# Mutations in a helical minibinder against Lactobacillus acylphosphatase

The starting design is a 63-residue minibinder that rests two helices against its target, an acylphosphatase from Lactobacillus.

Target sequence: MGFFNKHKSERKSDPTDDSRETWQLTISGIVQGVGFRWSVLTLAQKMKMTGNVRNNSDRTVTITLQAELSRVNQFCAELPKNISQFARISNIKKEKLTKVSKMNGFHVLY

Starting binder sequence: MTDLESAEKQLAQAREIKRELVREARREGKTDESRQQILEIQGHINDLLRIRKRLRAEEAAAQ

Modelled complex:
């Protein structure tokens, strides 16, 4: 996407897509180098979730889920029960993202 | 089962998964999806190797 032309804006032709929610979870704790991303991938596949997971440079992990909030909350509740024995979650920060394209499957990003 | 024994078991399982993914990709042709799956299991193997290294160092320091 280059420079946004003011007379060719698409902002009015694509209203809010409330049926396709995207949520970002920022996970703090002992979560890098401990098999945590694999645990996340496994749980996401089990729950048939769409999104991805990646390590951040600040030692946290970001999980992106394209699902309704009720499903995201269920995922958050299951996560501590289904992580690597070598990992520890100390905090989960949850934020809703806007204007995210449809995602397919669940993947680990490197 | 000790943490070290658990890490060894998980590593063996992860290597078997990778072997199967590679065999399938060779049989059916490499795709972006198969390539992604192999990267994912390799990342998991790398994590398990780091865990095993740490656990062995902790045992050595406790001796």
């Amino acid at each position: 996407m280059g420079f946004f032309n003011k007379h060719k804006s698409e902002r009015k032709s694509d209203p809010t897509d409330d049926s396709r929610e995207t949520w970002q979870l920022t996970i703090s704790g002992i979560v890098q180098g401990v098999g945590f991303r694999w645990s996340v991938l496994t749980l996401a596949q089990k729950m048939k979730m769409t999104g991805n997971v990646r390590n951040n440079s600040d030692r946290t992990v970001t999980i992106t889920l394209q699902a309704e909030l009720s499903r995201v909350n269920q995922f958050c509740a299951e996560l501590p029960k289904n992580i690597s024995q070598f990992a520890r979650i100390s905090n989960i920060k949850k934020e809703k993202l806007t204007k995210v394209s449809k995602m397919n499957g669940f993947h680990v990003l490197y | 089962m000790t943490d070290l024994e658990s890490a060894e078991k998980q590593l063996a399982q992860a290597r078997e998964i990778k072997r199967e993914l590679v065999r399938e990709a060779r049989r059916e042709g490499k795709t972006d999806e198969s390539r992604q799956q192999i990267l994912e299991i390799q990342g998991h193997i790398n994590d398990l190797l780091r865990i095993r290294k740490r656990l062995r160092a902790e045992e050595a320091a406790a001796q």

On binder helix 1, Asp3, Ser6 and Gln10 hydrogen-bond to target Gln85. On helix 2, Gln36 and Glu40 bond to the backbone of target Val108, Ile41 and His44 lie against target Trp38, Asp47 pairs with target Arg37, and Ile51 covers target Val34 and Phe86.

All structures and binding effects described here are computed and await experimental testing. Each mutant is compared with the baseline, the best design up to that point.

## L39F and I51M

In terms of binding the target, L39F with I51M presumably makes the binder far inferior to the starting design. Binder Leu39 only grazes target Tyr110, whereas Ile51 sits against target Val34 and Phe86. A flexible methionine may fit that patch less well, but the mutant cannot be placed reliably on the target, so the cause remains open.

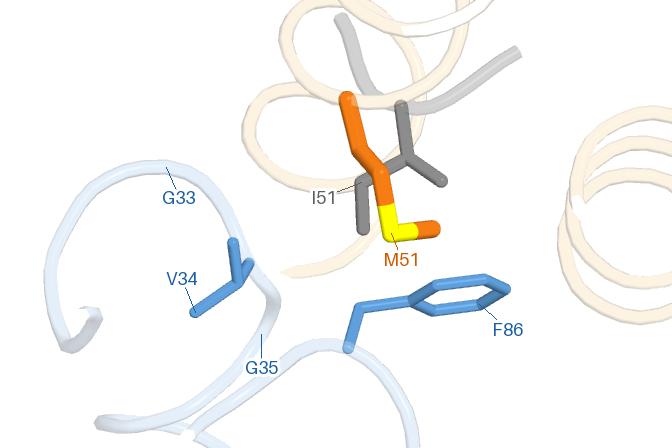
I51M is shown near target Val34 and Phe86, with the old side chain gray, the new one orange and target residues blue. The close-ups each come from a single predicted structure, whose polar contacts are dashed; the description keeps to bonds found in a majority of the models.

## D3E and G43D

With D3E and G43D in place, the binder is predicted to outperform the baseline by a wide margin. Binder Gly43 hardly reaches target Tyr110, while Asp43 leans on that ring and forms a salt bridge with target Arg37. Binder Glu3 gives up the hydrogen bond to target Gln85, and the binder's Glu40 backbone loses its bond to Tyr110. The new charge pair is the likelier source of the gain, though it is not tested alone. Both mutations are carried forward.

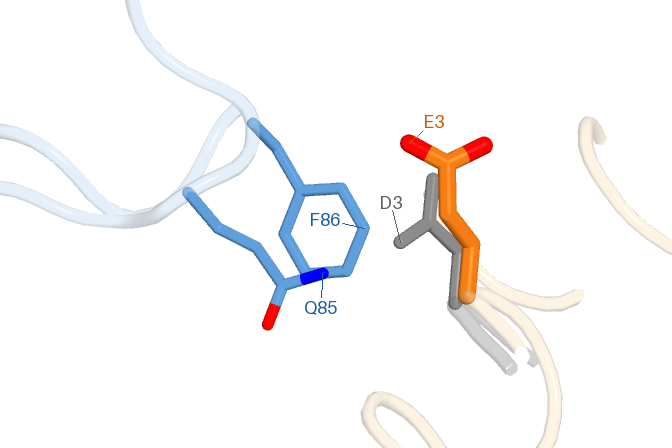
D3E is shown beside target Gln85 and Phe86.

## E3D and Q36E

If the binder takes on E3D and Q36E, its engagement with the target will likely be impaired. Restoring Asp3 recovers the contacts with target Gln85 and Phe86. However, binder Glu36 bonds to target His107 in place of the Val108 backbone, which binder Glu40 also releases. Losing this hold on the target strand may outweigh the recovery.

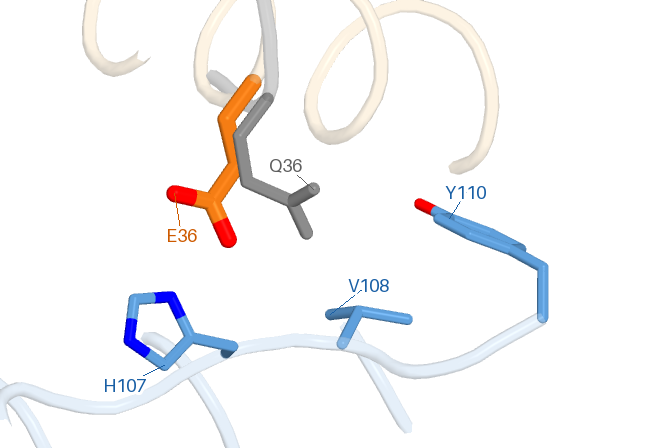
Q36E is shown with target His107, Val108 and Tyr110.

## S6I and L39I

For S6I with L39I, the model expects binding to fall. Binder Ser6 hydrogen-bonds to target Gln85, whereas Ile6 can only rest against Gln85 and Phe86. Binder position 39 likewise trades a backbone hydrogen bond to target Tyr110 for simple contact. The added nonpolar surface apparently does not repay the lost bonds.

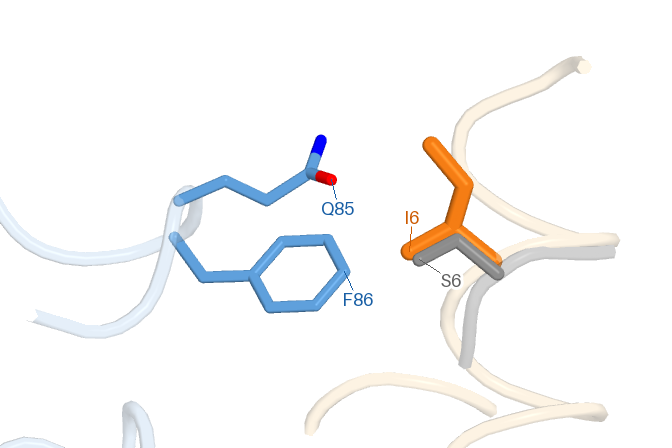
S6I is shown next to target Gln85 and Phe86.

## E3Q and Q36N

The mutant carrying E3Q and Q36N is predicted to bind worse than the baseline. Binder Gln3 stays as peripheral as Glu3. Asn36 keeps an amide but is one carbon shorter than glutamine, and it loses the bond to the target's Val108 backbone, merely brushing His107. This suggests that reach matters at position 36.

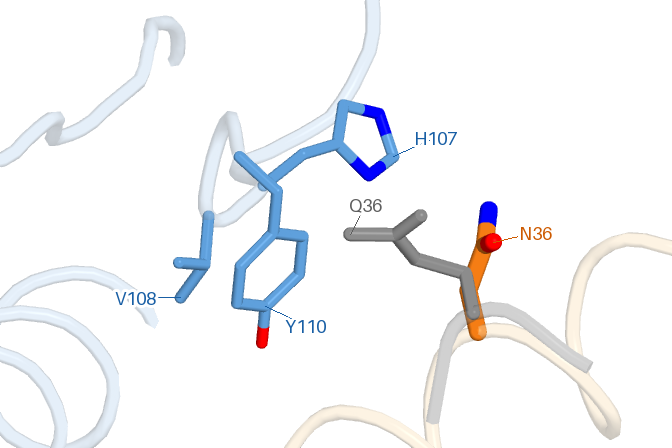
Q36N is shown alongside target His107, Val108 and Tyr110.

## Q36L and H44I

Q36L with H44I presumably makes the binder far inferior to the baseline. Binder Leu36 meets target Tyr110, but its side chain cannot hydrogen-bond to the target's Val108 backbone. Binder Ile44 touches target Arg37 and Val108 as well as Trp38, the partner of His44. The whole binder shifts, bringing its Gln10 and Gln13 onto Trp38 while its Ser6 and Glu40 lose their bonds to target Gln85 and Val108. The new contacts seem a poor exchange for the old.

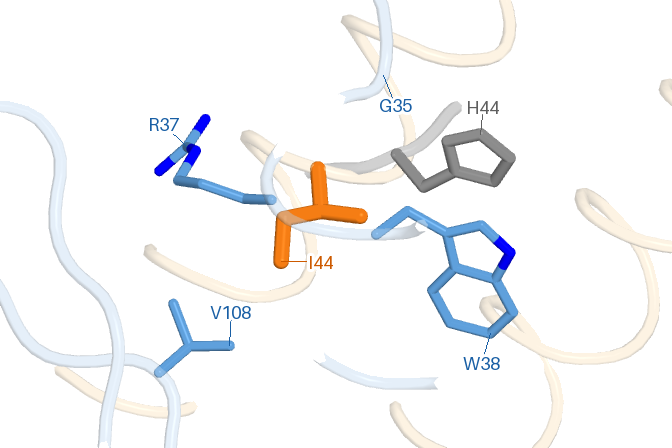
H44I is shown among target Arg37, Trp38 and Val108.

## E40A and H44L

With E40A and H44L in place, the binder is expected to outperform the baseline. Binder Ala40 forgoes the glutamate's bond to the target's Val108 backbone and nestles against target Trp38 and Leu41. Leu44 keeps the histidine's contact with Trp38, now with a wholly nonpolar side chain.

Elsewhere, Ile17 and Leu21 of binder helix 1 join in around Trp38, binder Asp32 bonds to target His107, and binder Arg50 no longer sits near the like charge of target Arg37. A closer hydrophobic enclosure of the tryptophan plausibly explains the gain, although neither mutation can be credited separately. Both enter the baseline, joining D3E and G43D.

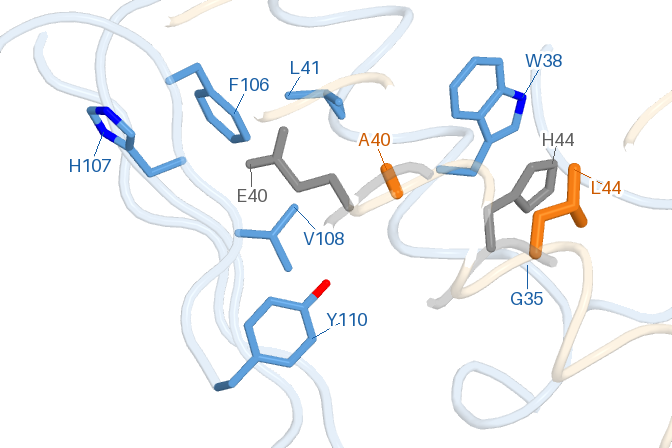
E40A and H44L are shown with target Trp38, Leu41 and Val108.

## E3S and L39Y

If the binder takes on E3S and L39Y, its engagement will likely be severely impaired. Before and after, binder position 3 only skims target Gln85 and Phe86, and position 39 only skims target Tyr110. Binder Leu21 does come away from target Trp38, but the contacts do not readily explain so large a decline.

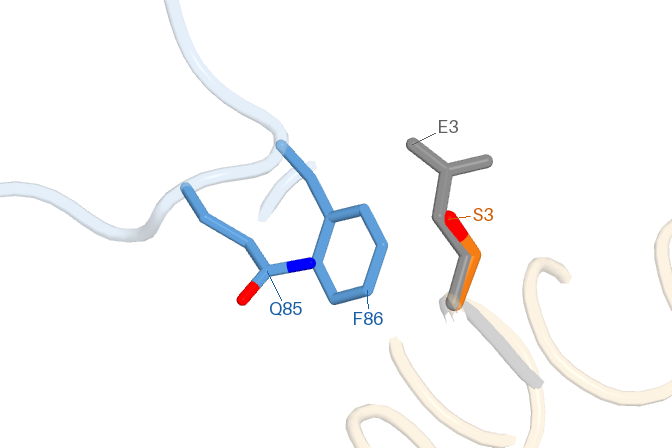
E3S is shown near target Gln85 and Phe86.

## Q10R and D47Q

For Q10R with D47Q, the model expects binding to fall sharply, and it finds no dependable bound arrangement. In the baseline, binder Gln10 lies at the fringe of the target's Ser84 to Phe86 loop, while Asp47 hydrogen-bonds to the backbone of target Val34 and Gly35. A carboxylate suits consecutive backbone NH groups, and the longer, neutral glutamine may be a poor substitute, though Arg10 could also contribute.

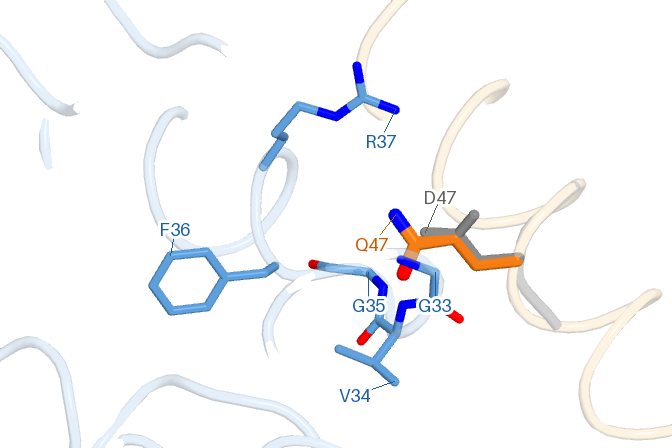
D47Q is shown by target Gly33, Val34 and Gly35, with the mutant laid onto the baseline's pose.

## D43T and L44N

For the mutant with D43T and L44N, the modelled interface binds far worse. Binder Thr43 lacks the aspartate's salt bridge to target Arg37 and its hydrogen bond to target Tyr110. Binder Asn44 touches target Gly35 and Trp38, but puts a polar amide where leucine met the ring. Either change could be costly.

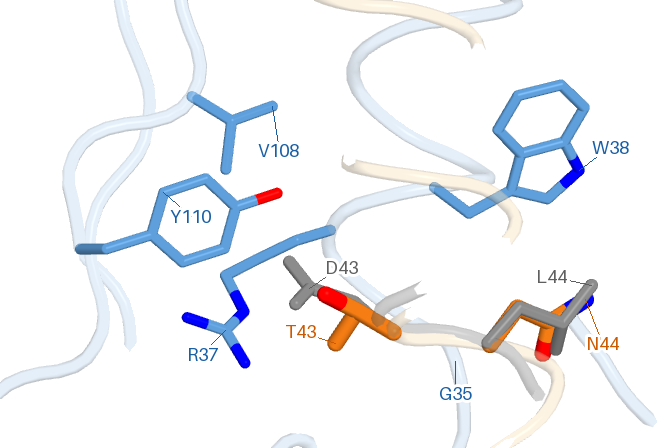
D43T and L44N are shown with target Arg37, Trp38 and Tyr110.

## L21F and Q36M

As a partner for the target, the binder is presumably far inferior with L21F and Q36M. Binder Phe21 still meets target Trp38, as leucine does. Met36, however, loses the glutamine's bond to the target's Val108 backbone and its close fit against target Leu41 and His107. Nearby, binder Asp32 and Glu33 lose their bonds to target His107 and Gln45, suggesting that this end of helix 2 loosens.

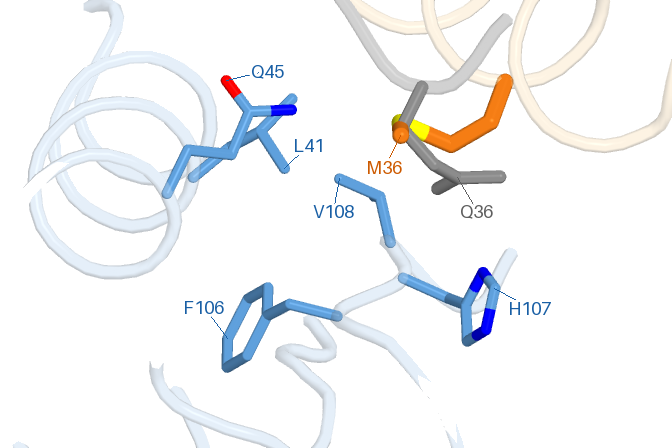
Q36M is shown among target Leu41, His107 and Val108.

## Q10F and L48F

With Q10F and L48F in place, the binder is predicted to fall well short of the baseline. Both original side chains lie loosely near target Phe86, whereas both phenylalanines contact target Trp38 in a shifted pose. Binder Ser6, Ala7 and Leu21 lose their respective contacts with target Gln85, Phe86 and Trp38. The bulky rings appear to reach the tryptophan at the expense of the existing fit.

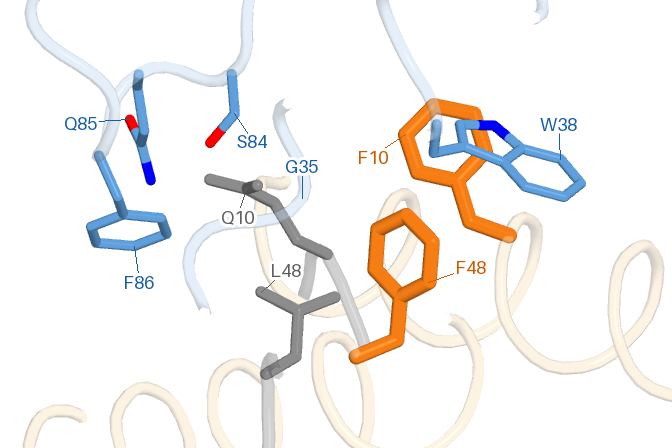
L48F and Q10F are shown with target Trp38, Gln85 and Phe86.

## D43T and D47H

If the binder takes on D43T and D47H, its engagement will likely be greatly weakened. The mutations remove the carboxylate that holds target Arg37 and Tyr110 and the one that holds the target's Val34 and Gly35 backbone. No trustworthy pose emerges, which is consistent with these aspartates helping to seat helix 2.

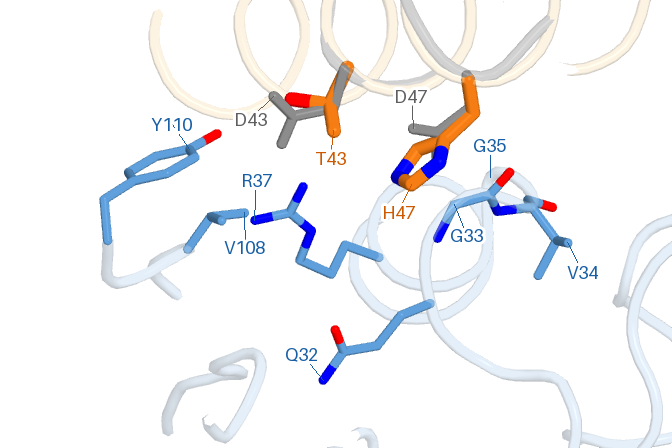
D47H and D43T are shown near target Val34, Gly35, Arg37 and Tyr110, with the mutant laid onto the baseline's pose.

## Q10L and D32K

For Q10L with D32K, the model expects binding to drop. Binder Leu10 makes firmer contact with target Phe86 than glutamine does. Binder Lys32 stays against target His107 but lacks the aspartate's hydrogen bond. Binder Glu33 and Gln37 also lose contacts with target Gln45, as does binder Ala40 with target Leu41, and these losses probably outweigh the added contact.

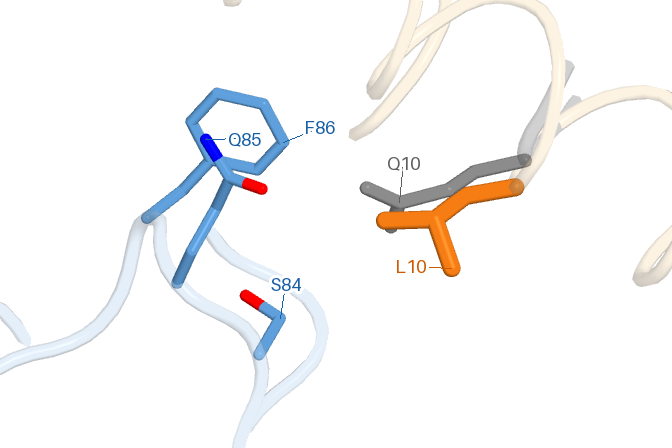
Q10L is shown beside target Ser84, Gln85 and Phe86.

## L21M and E33Q

The mutant with L21M and E33Q is computed to bind far worse. Binder Met21 keeps the contact with target Trp38, but neighbouring Ile17 loses it. Binder Gln33 no longer makes the backbone bond to target Gln45, and binder Asp32 parts from target His107. These conservative substitutions seem to disturb separate parts of the interface, and their shares are unresolved.

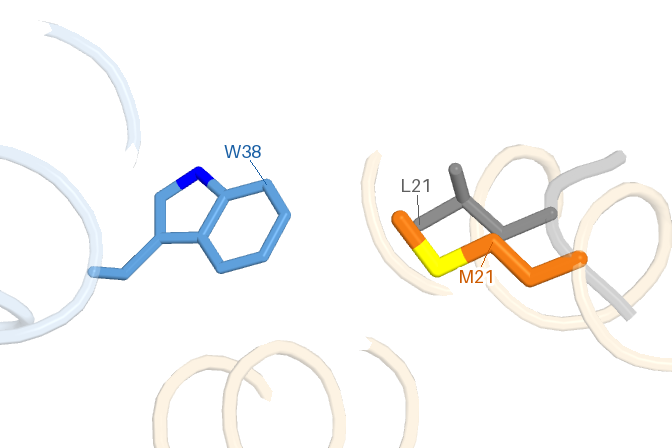
L21M is shown against target Trp38.

## D32E and L39E

D32E with L39E presumably leaves the binder far inferior to the baseline. Despite keeping its charge, binder Glu32 loses target His107 and finds no stable partner, while Glu39 remains marginal to target Tyr110. Binder Gln36 gains bonds to target Phe106 and His107, but both it and Ala40 leave target Leu41. Side-chain length may therefore matter at position 32, although the extra charge at 39 could also hurt.

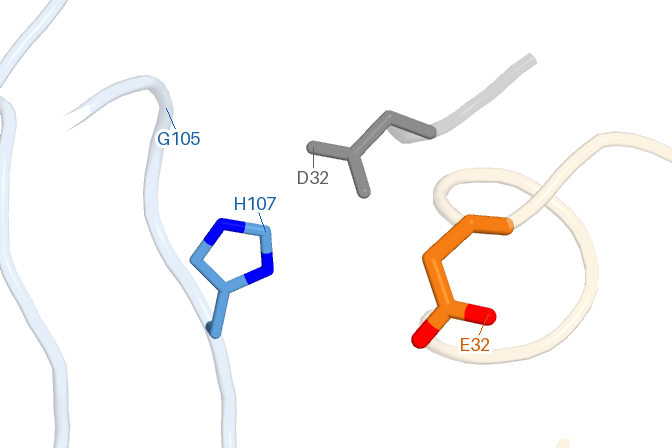
D32E is shown near target Gly105 and His107.

## Q36E and L55F

With Q36E and L55F in place, the binder is expected to underperform the baseline heavily. Binder Phe55 rests on target Phe86, as leucine does. Binder Glu36 bonds to target His107 and the Val108 backbone but leaves target Leu41, and binder Asp32 and Glu33 lose their bonds to target His107 and Gln45. The new carboxylate may compete with Asp32 for the histidine, though an effect of Phe55 cannot be excluded.

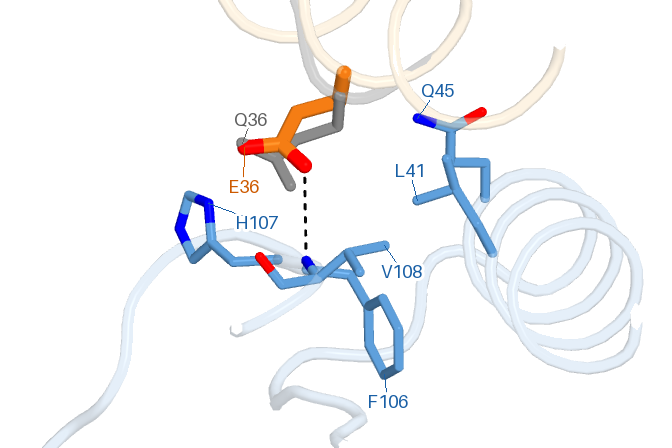
Q36E is shown with target Leu41, Gln45, His107 and Val108.

## The design with D3E, E40A, G43D and H44L

The best design overall carries D3E, E40A, G43D and H44L. It is predicted to bind far better than the starting design, and its interface is modelled with confidence.

Final binder sequence: MTELESAEKQLAQAREIKRELVREARREGKTDESRQQILAIQDLINDLLRIRKRLRAEEAAAQ

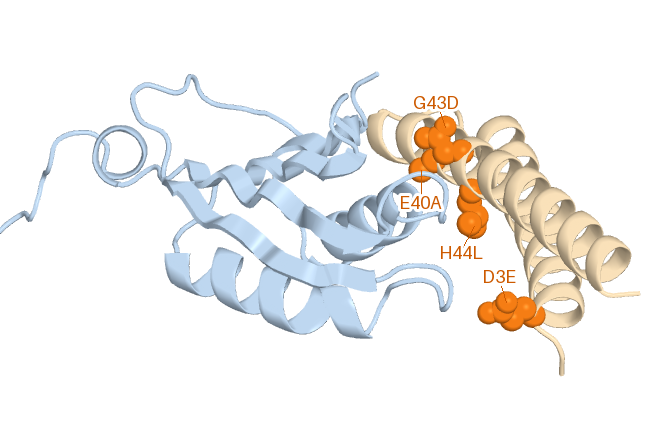
The whole final complex is shown with the target pale blue, the binder pale orange and the side chains that differ from the start as orange spheres.

The predictions favor a compact nonpolar surface around target Trp38, supplied by binder Ile17, Leu21, Ala40, Ile41 and Leu44. A second hydrophobic group, binder Ala7, Ile51 and Leu55, covers target Phe86.

Around these patches, they favor polar side chains of a particular length and charge. Binder Asp43 serves target Arg37 and Tyr110, and binder Asp47 serves the backbone of target Val34 and Gly35. Binder Gln36 reaches the target's Val108 backbone, and every mutant that replaces it fares worse. At the edges, binder Ser6 bonds to target Gln85, binder Asp32 to target His107, and binder Glu33 and Gln37 to target Gln45.

Because the mutations come in pairs, preferences at single positions remain inferences. With that limit, the predictions favor keeping the interface aspartates and Gln36, avoiding a polar replacement for Leu44, and avoiding added aromatic bulk at binder positions 10, 21, 39, 48 and 55, even where it offers new contact.